The target is an anti-sigma factor antagonist from Streptosporangiaceae.

Target sequence: MTVLDAYPHGRAGPSGPTSLYLTGTIDIFTSQALRERLLGALRSSTSLLILELSGVSFIDASGLAVLVGIQHRAKSMGITLALASPPPYMSRLLRVTGLDRSLRMAV

Starting nanobody, numbered sequentially rather than by an antibody scheme: EVQLVESGGGLVQPGGSLTLSCAASGFTFSIYPMAWYRQAPGKKRELVAFILPSSGTGYMDSVKGRFTISRDNAKNSVYLQMNSLRAEDTAVYYCAAVFIGSLESSWGQGTLVTVSS

A model of the two together, with the target as the first chain:
Amino acid sequence: MTVLDAYPHGRAGPSGPTSLYLTGTIDIFTSQALRERLLGALRSSTSLLILELSGVSFIDASGLAVLVGIQHRAKSMGITLALASPPPYMSRLLRVTGLDRSLRMAV
Amino acid sequence: EVQLVESGGGLVQPGGSLTLSCAASGFTFSIYPMAWYRQAPGKKRELVAFILPSSGTGYMDSVKGRFTISRDNAKNSVYLQMNSLRAEDTAVYYCAAVFIGSLESSWGQGTLVTVSS
Repeated sequence: MTVLDAYPHGRAGPSGPTSLYLTGTIDIFTSQALRERLLGALRSSTSLLILELSGVSFIDASGLAVLVGIQHRAKSMGITLALASPPPYMSRLLRVTGLDRSLRMAV
Repeated sequence: EVQLVESGGGLVQPGGSLTLSCAASGFTFSIYPMAWYRQAPGKKRELVAFILPSSGTGYMDSVKGRFTISRDNAKNSVYLQMNSLRAEDTAVYYCAAVFIGSLESSWGQGTLVTVSS
């Protein structure tokens, strides 16, 4: 699992929207690191966090649990979590688990 | 230096329409999501709509069906078409780029929309 940053530079204002690109596999071995990174992103966002999922080749139950937990945290903070570009297997997985009803999918 | 310049605001009657524009410079516009925010007097700035580089969109519930966000990557511009305007839409409107990691935000001066009879 990799989260890509385009430019690490000092912040002019703490409250802007943010985007994170996820790649690789999200499983029991990577889920805690992902959770910690996503919590950090929520702290730096004012109202919108976009997760780009096109590069995620695999996600299991532990990865889905992280996304659900982050959704609950974002909602409590007044932050919109949007999932962008889920691969077809992931779109199906989100639909069969019902998470597509509680998560905002960008169309 | 990132610059975002909003325009197109004005005074309009309830039920009317306006198109807001945002001209962007200082970054590679075509690869970042863009968003419109608004701030009414005495209230916090709130998300209105966002648009992905691939043109996928999202809207707050109160504007869904009335507002349409779009982008023109060749012109480095994002737009907000606002129809069926209501008094509650009165606010200063700001555009924003959604950078990776939220390491900074650049806000312009915004454009004022006043919906009043």

All structures and outcomes here are computed predictions, and none has been tested experimentally.

Round 1 makes the replacements I100P/E104A in CDR3, where Ile100 lies against target Asp5, Ala6 and Tyr21, and Glu104 against target Arg11. The pair comes out ahead in the prediction and becomes the parent sequence. Pro100 keeps only the Tyr21 contact, and Ala104 just grazes the target. The backbone of binder Phe99 gains a hydrogen bond to target Ser19, while binder Gly101 and Ser102 lose bonds to target Thr18 and Gly16. Proline may stiffen the loop usefully, but the two effects cannot be separated.

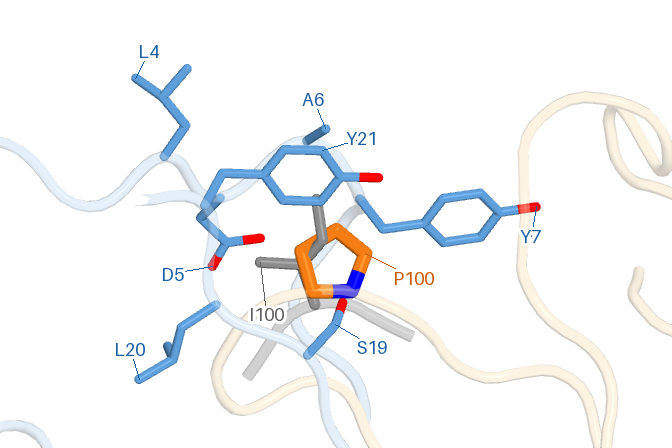
I100P near target Asp5, Ala6 and Tyr21, with the old side chain gray, the new one orange and target residues blue. Each close-up shows one of several predicted models, with close polar atoms joined by dashes; the text goes by what most predictions agree on, which may be fewer bonds.

Round 2 tries P33H/L52F. Pro33 in CDR1 touches target Ile50, and Leu52 in CDR2 touches target Ile50, Ala84 and Ala106. The combination is predicted to be helpful, and both replacements are kept. In a shifted pose, His33 holds on to Ile50 and hydrogen-bonds to target Glu52, which binder Pro100 now also meets. Phe52 adds target Ala82 and Leu83 to the leucine's contacts. The new polar bond, the broader hydrophobic coverage or both could be responsible.

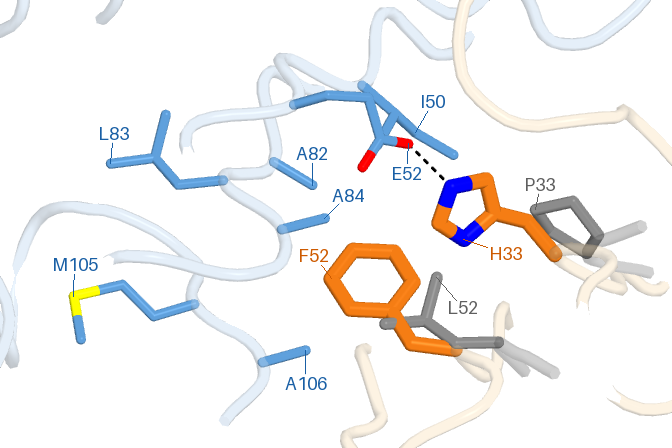
P33H/L52F with target Ile50, Glu52, Ala82, Leu83 and Ala84.

In round 3, F50Q/L103F changes CDR2's Phe50, which rests on target Leu48, Thr80, Ala82 and Arg104, and CDR3's Leu103, which only brushes the target. The variant comes out far behind in the prediction and has no reliable pose. Putting a polar amide on a largely hydrophobic patch is a likely cause, though Phe103 may contribute.

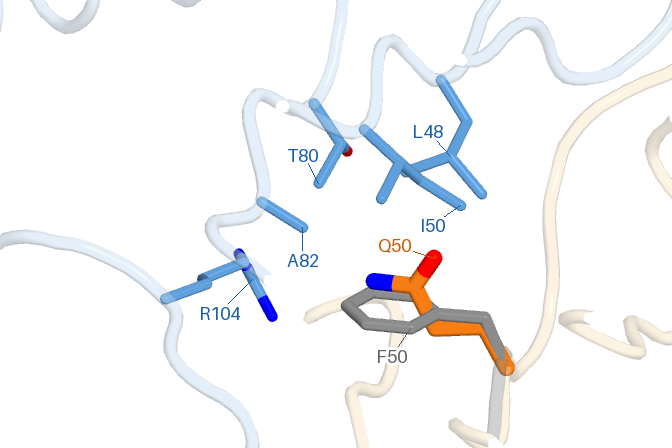
F50Q laid onto the parent's pose, near target Leu48, Ala82 and Arg104.

Round 4, H33A/P100I, replaces His33, which contacts target Ile50 and Glu52, and Pro100, also beside Glu52. It is predicted to be very harmful, leaving the binder's placement uncertain. Alanine cannot make histidine's hydrogen bond and isoleucine lacks proline's backbone restraint, so either could be at fault.

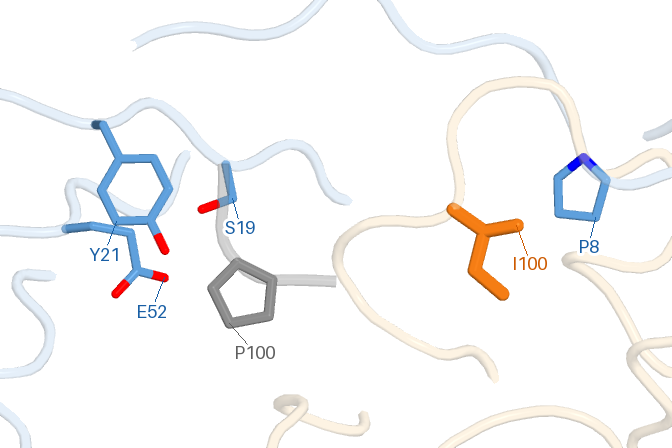
P100I laid onto the parent's pose, near target Tyr21 and Glu52.

Round 5 combines F50L/S105T. Phe50 covers the patch around target Leu48, and Ser105 in CDR3 sits against target Gly16 and Pro17. In the prediction the pair falls far behind, with no dependable complex. Leucine is still hydrophobic, so the patch may need a broad, flat ring, unless threonine's extra methyl is the problem.

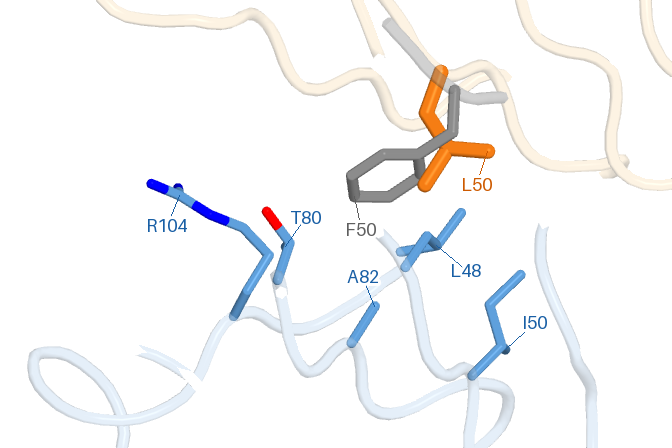
F50L with target Leu48, Thr80, Ala82 and Arg104.

Round 6 introduces H33T/F50Y, at the histidine bonded to target Glu52 and the phenylalanine over target Leu48 and Ala82. These replacements are predicted to be strongly harmful, and no clear pose emerges. Threonine may be too short to reach Glu52, or the tyrosine hydroxyl may be hard to bury.

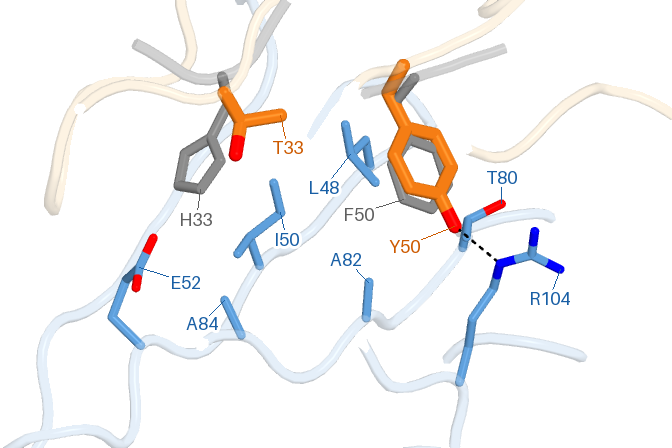
H33T/F50Y with target Leu48, Ile50, Glu52 and Ala82.

Round 7, F52L/P100I, restores two starting residues. Phe52 spans target Ile50, Ala82, Leu83, Ala84 and Ala106, and Pro100 touches target Glu52. The variant comes out far behind in the prediction and cannot be placed reliably. It shares P100I with round 4, which casts suspicion on losing the proline without isolating it.

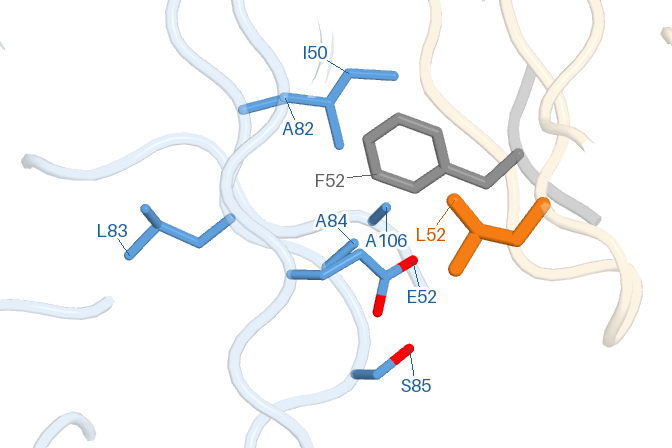
F52L with target Ile50, Ala82, Leu83, Ala84 and Ala106.

Round 8 makes the single replacement V98T in CDR3, where valine contacts target Pro17 and Thr18. It is predicted to be helpful and joins the parent sequence. Thr98 keeps both contacts, and binder Pro100 again meets target Tyr21. A similarly shaped but more polar side chain may suit this strand edge, although no new hydrogen bond appears to explain the gain.

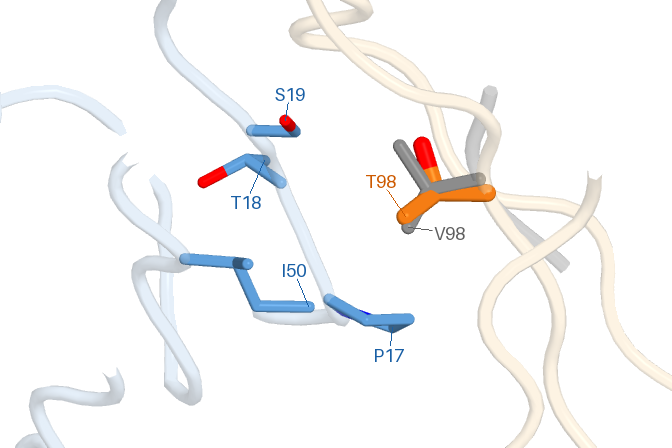
V98T with target Pro17, Thr18, Ser19 and Ile50.

Round 9 tests S102G, at a CDR3 serine whose backbone hydrogen-bonds to the backbone of target Ser19. The prediction puts it far behind, without a trustworthy pose. Glycine could make the same bond, so the likelier cost is added flexibility where the loop pairs with the target strand.

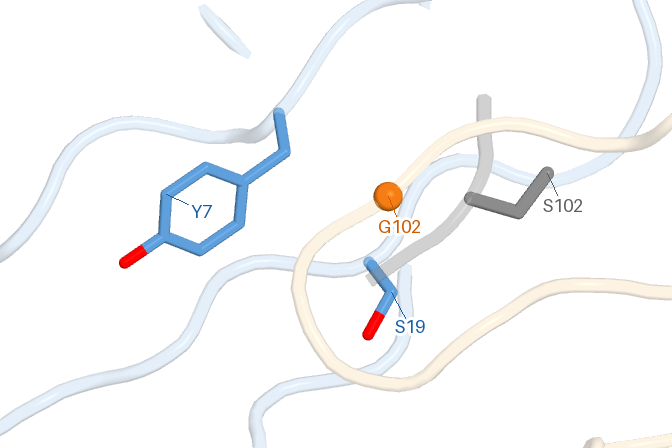
S102G with target Tyr7 and Ser19.

In round 10, F50Y/T98R alters Phe50, now on target Leu48, Ala82 and Arg104, and Thr98, on target Pro17 and Thr18. The pair is predicted to be very harmful, and the binding mode is unresolved. Tyr50 is again a suspect, but a long, charged arginine may also fit poorly in threonine's place.

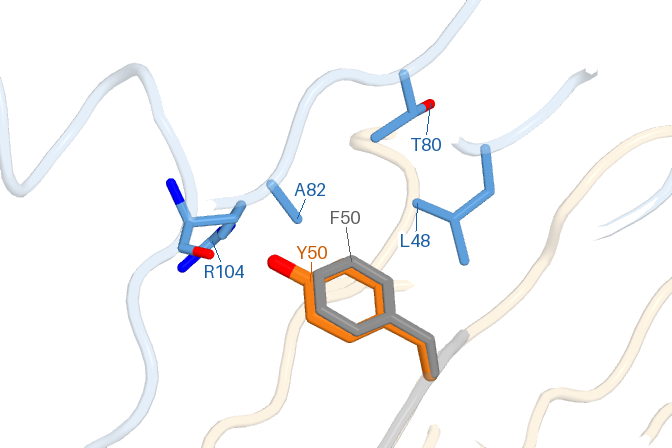
F50Y laid onto the parent's pose, near target Leu48, Ala82 and Arg104.

Round 11 makes F52R alone, at the ring lying across target Ile50, Ala82 to Ala84, and Ala106. Arginine comes out far behind in the prediction, with no settled placement. These nonpolar target side chains probably offer nothing to compensate for burying a charge.

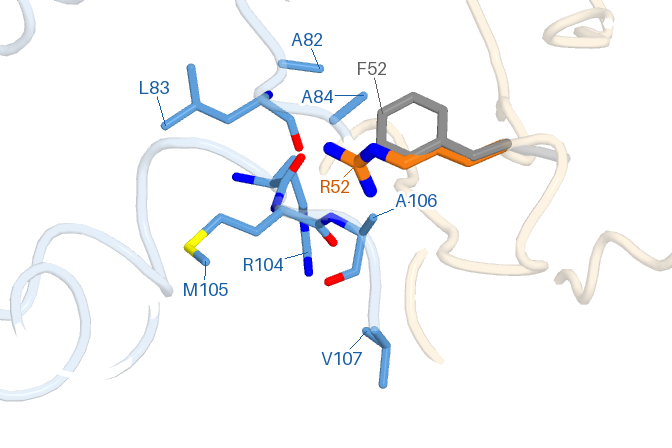
F52R laid onto the parent's pose, near target Ala82, Ala84 and Ala106.

Round 12 is T98I/G101F. Thr98 touches target Pro17 and Thr18, and the Gly101 backbone hydrogen-bonds to target Ser19. The result is predicted to be strongly harmful. Ile98 additionally reaches target Ser19 and Ile50, but Phe101 loses the bond and only skims target Tyr21, while binder Pro100 leaves target Glu52. Bulk at position 101 may distort the loop more than the extra packing can repay.

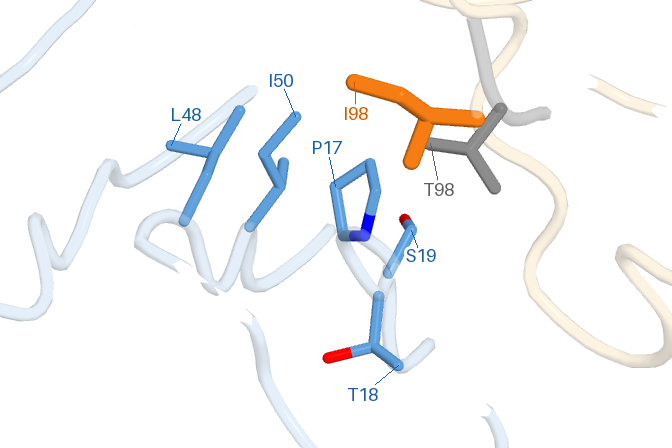
T98I with target Pro17, Thr18, Ser19 and Ile50.

Round 13 pairs H33N/F50Y, changing the binder's contacts with target Ile50 and Glu52 and with the Leu48 patch. It lands far behind in the prediction and yields no convincing pose. Every variant with Tyr50 has fared badly, suggesting that the hydroxyl is unwelcome, though asparagine may also be a poor substitute for His33.

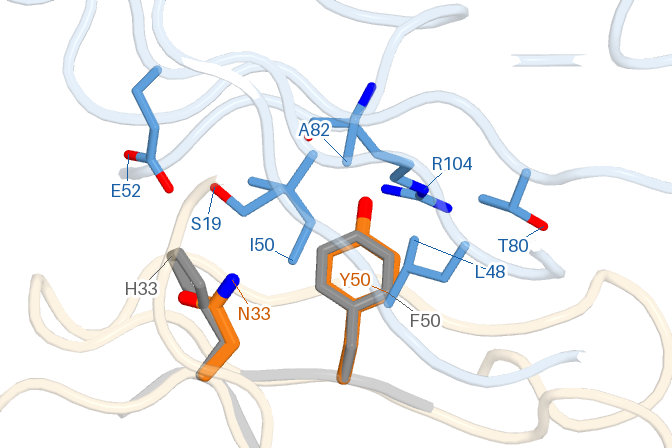
H33N/F50Y laid onto the parent's pose, near target Leu48, Ile50 and Glu52.

Round 14 makes P53N, at a CDR2 proline with no consistent target contact. This comes out ahead in the prediction and is carried forward. Asn53 has no lasting contact either, so the interface does not explain the gain. A change in loop shape next to binder Phe52 is one possibility.

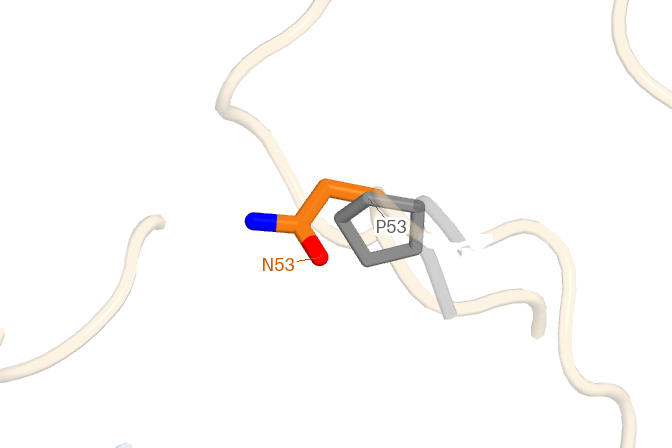
P53N, with no target residue close enough to be drawn.

Round 15 tries G101S, at the glycine whose backbone bonds to target Ser19. The replacement is predicted to be very harmful. Ser101 still bonds to Ser19, backbone to backbone, but the pose shifts: binder Tyr37 trades its hydrogen bond to target Ser47 for one to Thr46, and binder Thr98 loses target Thr18. Together with round 12, this suggests that the loop needs a backbone shape best supplied by glycine.

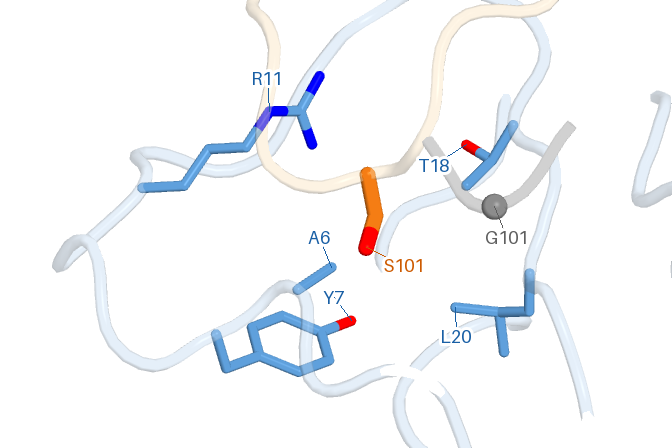
G101S with the old binder laid onto the new pose, near target Tyr7, Thr18 and Leu20.

In round 16, F52L/S102T replaces the ring on the target's Ile50 and Ala84 patch and the serine paired with target Ser19. The change is predicted to be harmless but no improvement, so the parent sequence stays. Leu52 gives up target Ala82 and Leu83, and Thr102 preserves the backbone bond. A smaller hydrophobic residue seems adequate here, which points further toward P100I as the trouble in round 7.

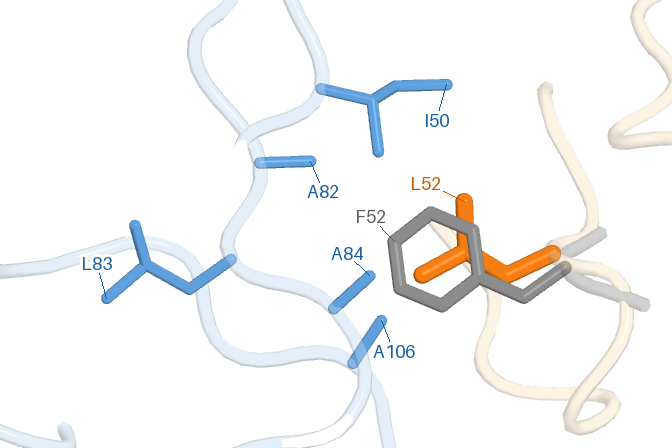
F52L with target Ile50, Ala82, Leu83, Ala84 and Ala106.

Round 17 makes F52Y/F99Q. Phe52 occupies that same patch, while Phe99 in CDR3 has only a glancing contact with target Ser19. The variant comes out far behind in the prediction. Tyr52 hydrogen-bonds to the backbone of target Leu83 but loses Ile50 and Ala82, and Gln99 remains peripheral. The bond may not repay the lost packing, or Phe99 may support the loop's shape.

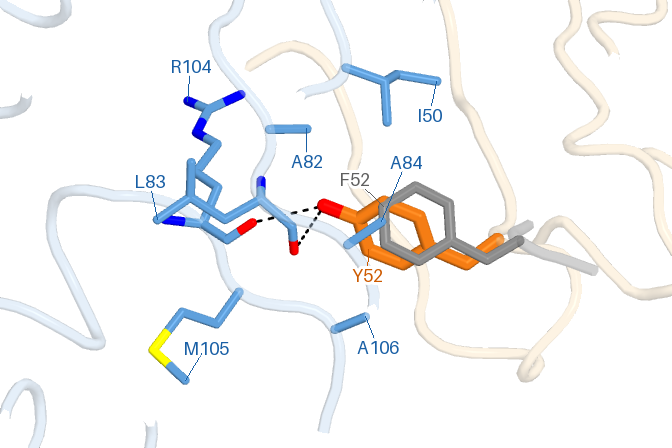
F52Y with target Ile50, Ala82, Leu83 and Ala84.

Round 18, F50S/F52W, changes both CDR2 phenylalanines, which cover adjoining surfaces around target Ala82. Together the replacements are predicted to be highly harmful, and no pose is well defined. Serine probably leaves target Leu48 uncovered, and tryptophan may be too large for its site.

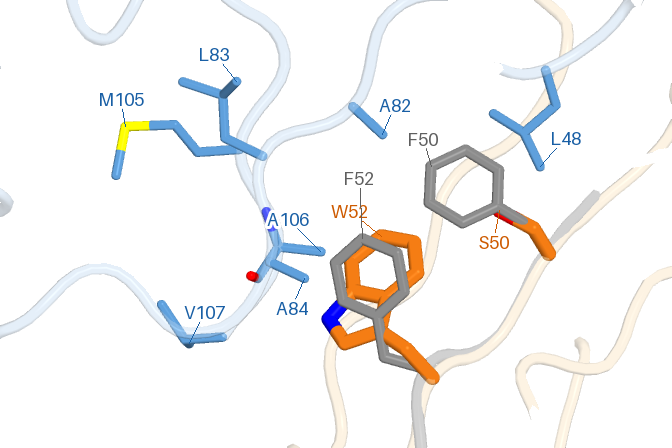
F50S/F52W laid onto the parent's pose, near target Leu48, Ala82 and Ala106.

Round 19 tests F52D, at the contact with target Ile50, Ala82 to Ala84, and Ala106. Aspartate ends up far behind in the prediction, without a reliable complex. As with arginine, the likely reason is a charge facing a nonpolar surface.

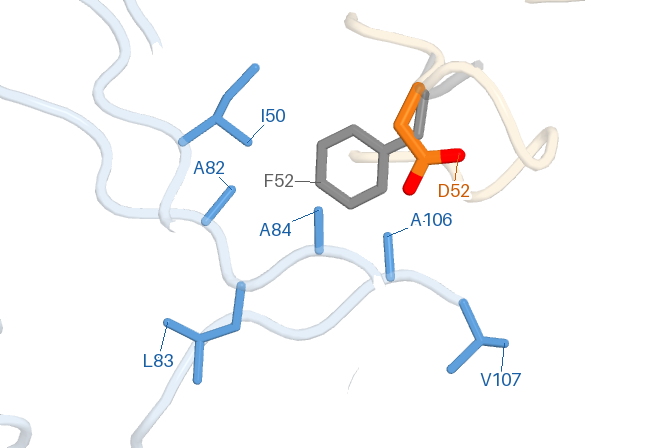
F52D laid onto the parent's pose, near target Ile50, Ala84 and Ala106.

The best design is the parent sequence from round 14, carrying P33H/L52F/P53N/V98T/I100P/E104A. It comes out far ahead of the start in the prediction, with a confidently modelled interface.

Final sequence: EVQLVESGGGLVQPGGSLTLSCAASGFTFSIYHMAWYRQAPGKKRELVAFIFNSSGTGYMDSVKGRFTISRDNAKNSVYLQMNSLRAEDTAVYYCAATFPGSLASSWGQGTLVTVSS

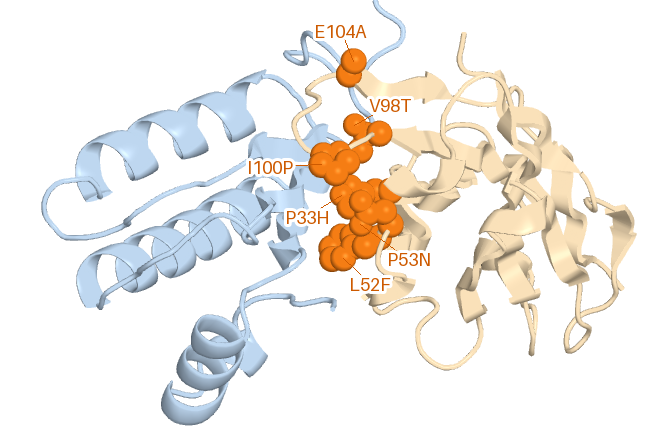
The final complex, with the target pale blue, the binder pale orange and side chains that differ from the start as orange spheres.

The predictions favor a binder that covers the target's hydrophobic strands with nonpolar CDR2 side chains. That means phenylalanine at binder position 50, over target Leu48, Ala82 and Arg104, and phenylalanine or possibly leucine at 52, over target Ile50, Ala84 and Ala106. Alongside, binder His33 supplies a hydrogen bond to target Glu52, and asparagine is preferred to proline at binder position 53. Framework residues Tyr37 and Leu47, never varied, extend the interface to target Pro17, Ser47, Leu48 and Thr80.

Along target Pro17 to Tyr21, the predictions favor compact CDR3 residues that preserve backbone hydrogen bonding to Ser19: Thr98, Pro100, Gly101, and serine or possibly threonine at 102. The clearest things to avoid in the binder are either charge at 52, a side chain at 101 and glycine at 102. Replacing Phe50, His33 or Pro100, or enlarging Phe52, also looks unfavorable, although that evidence comes only from paired replacements.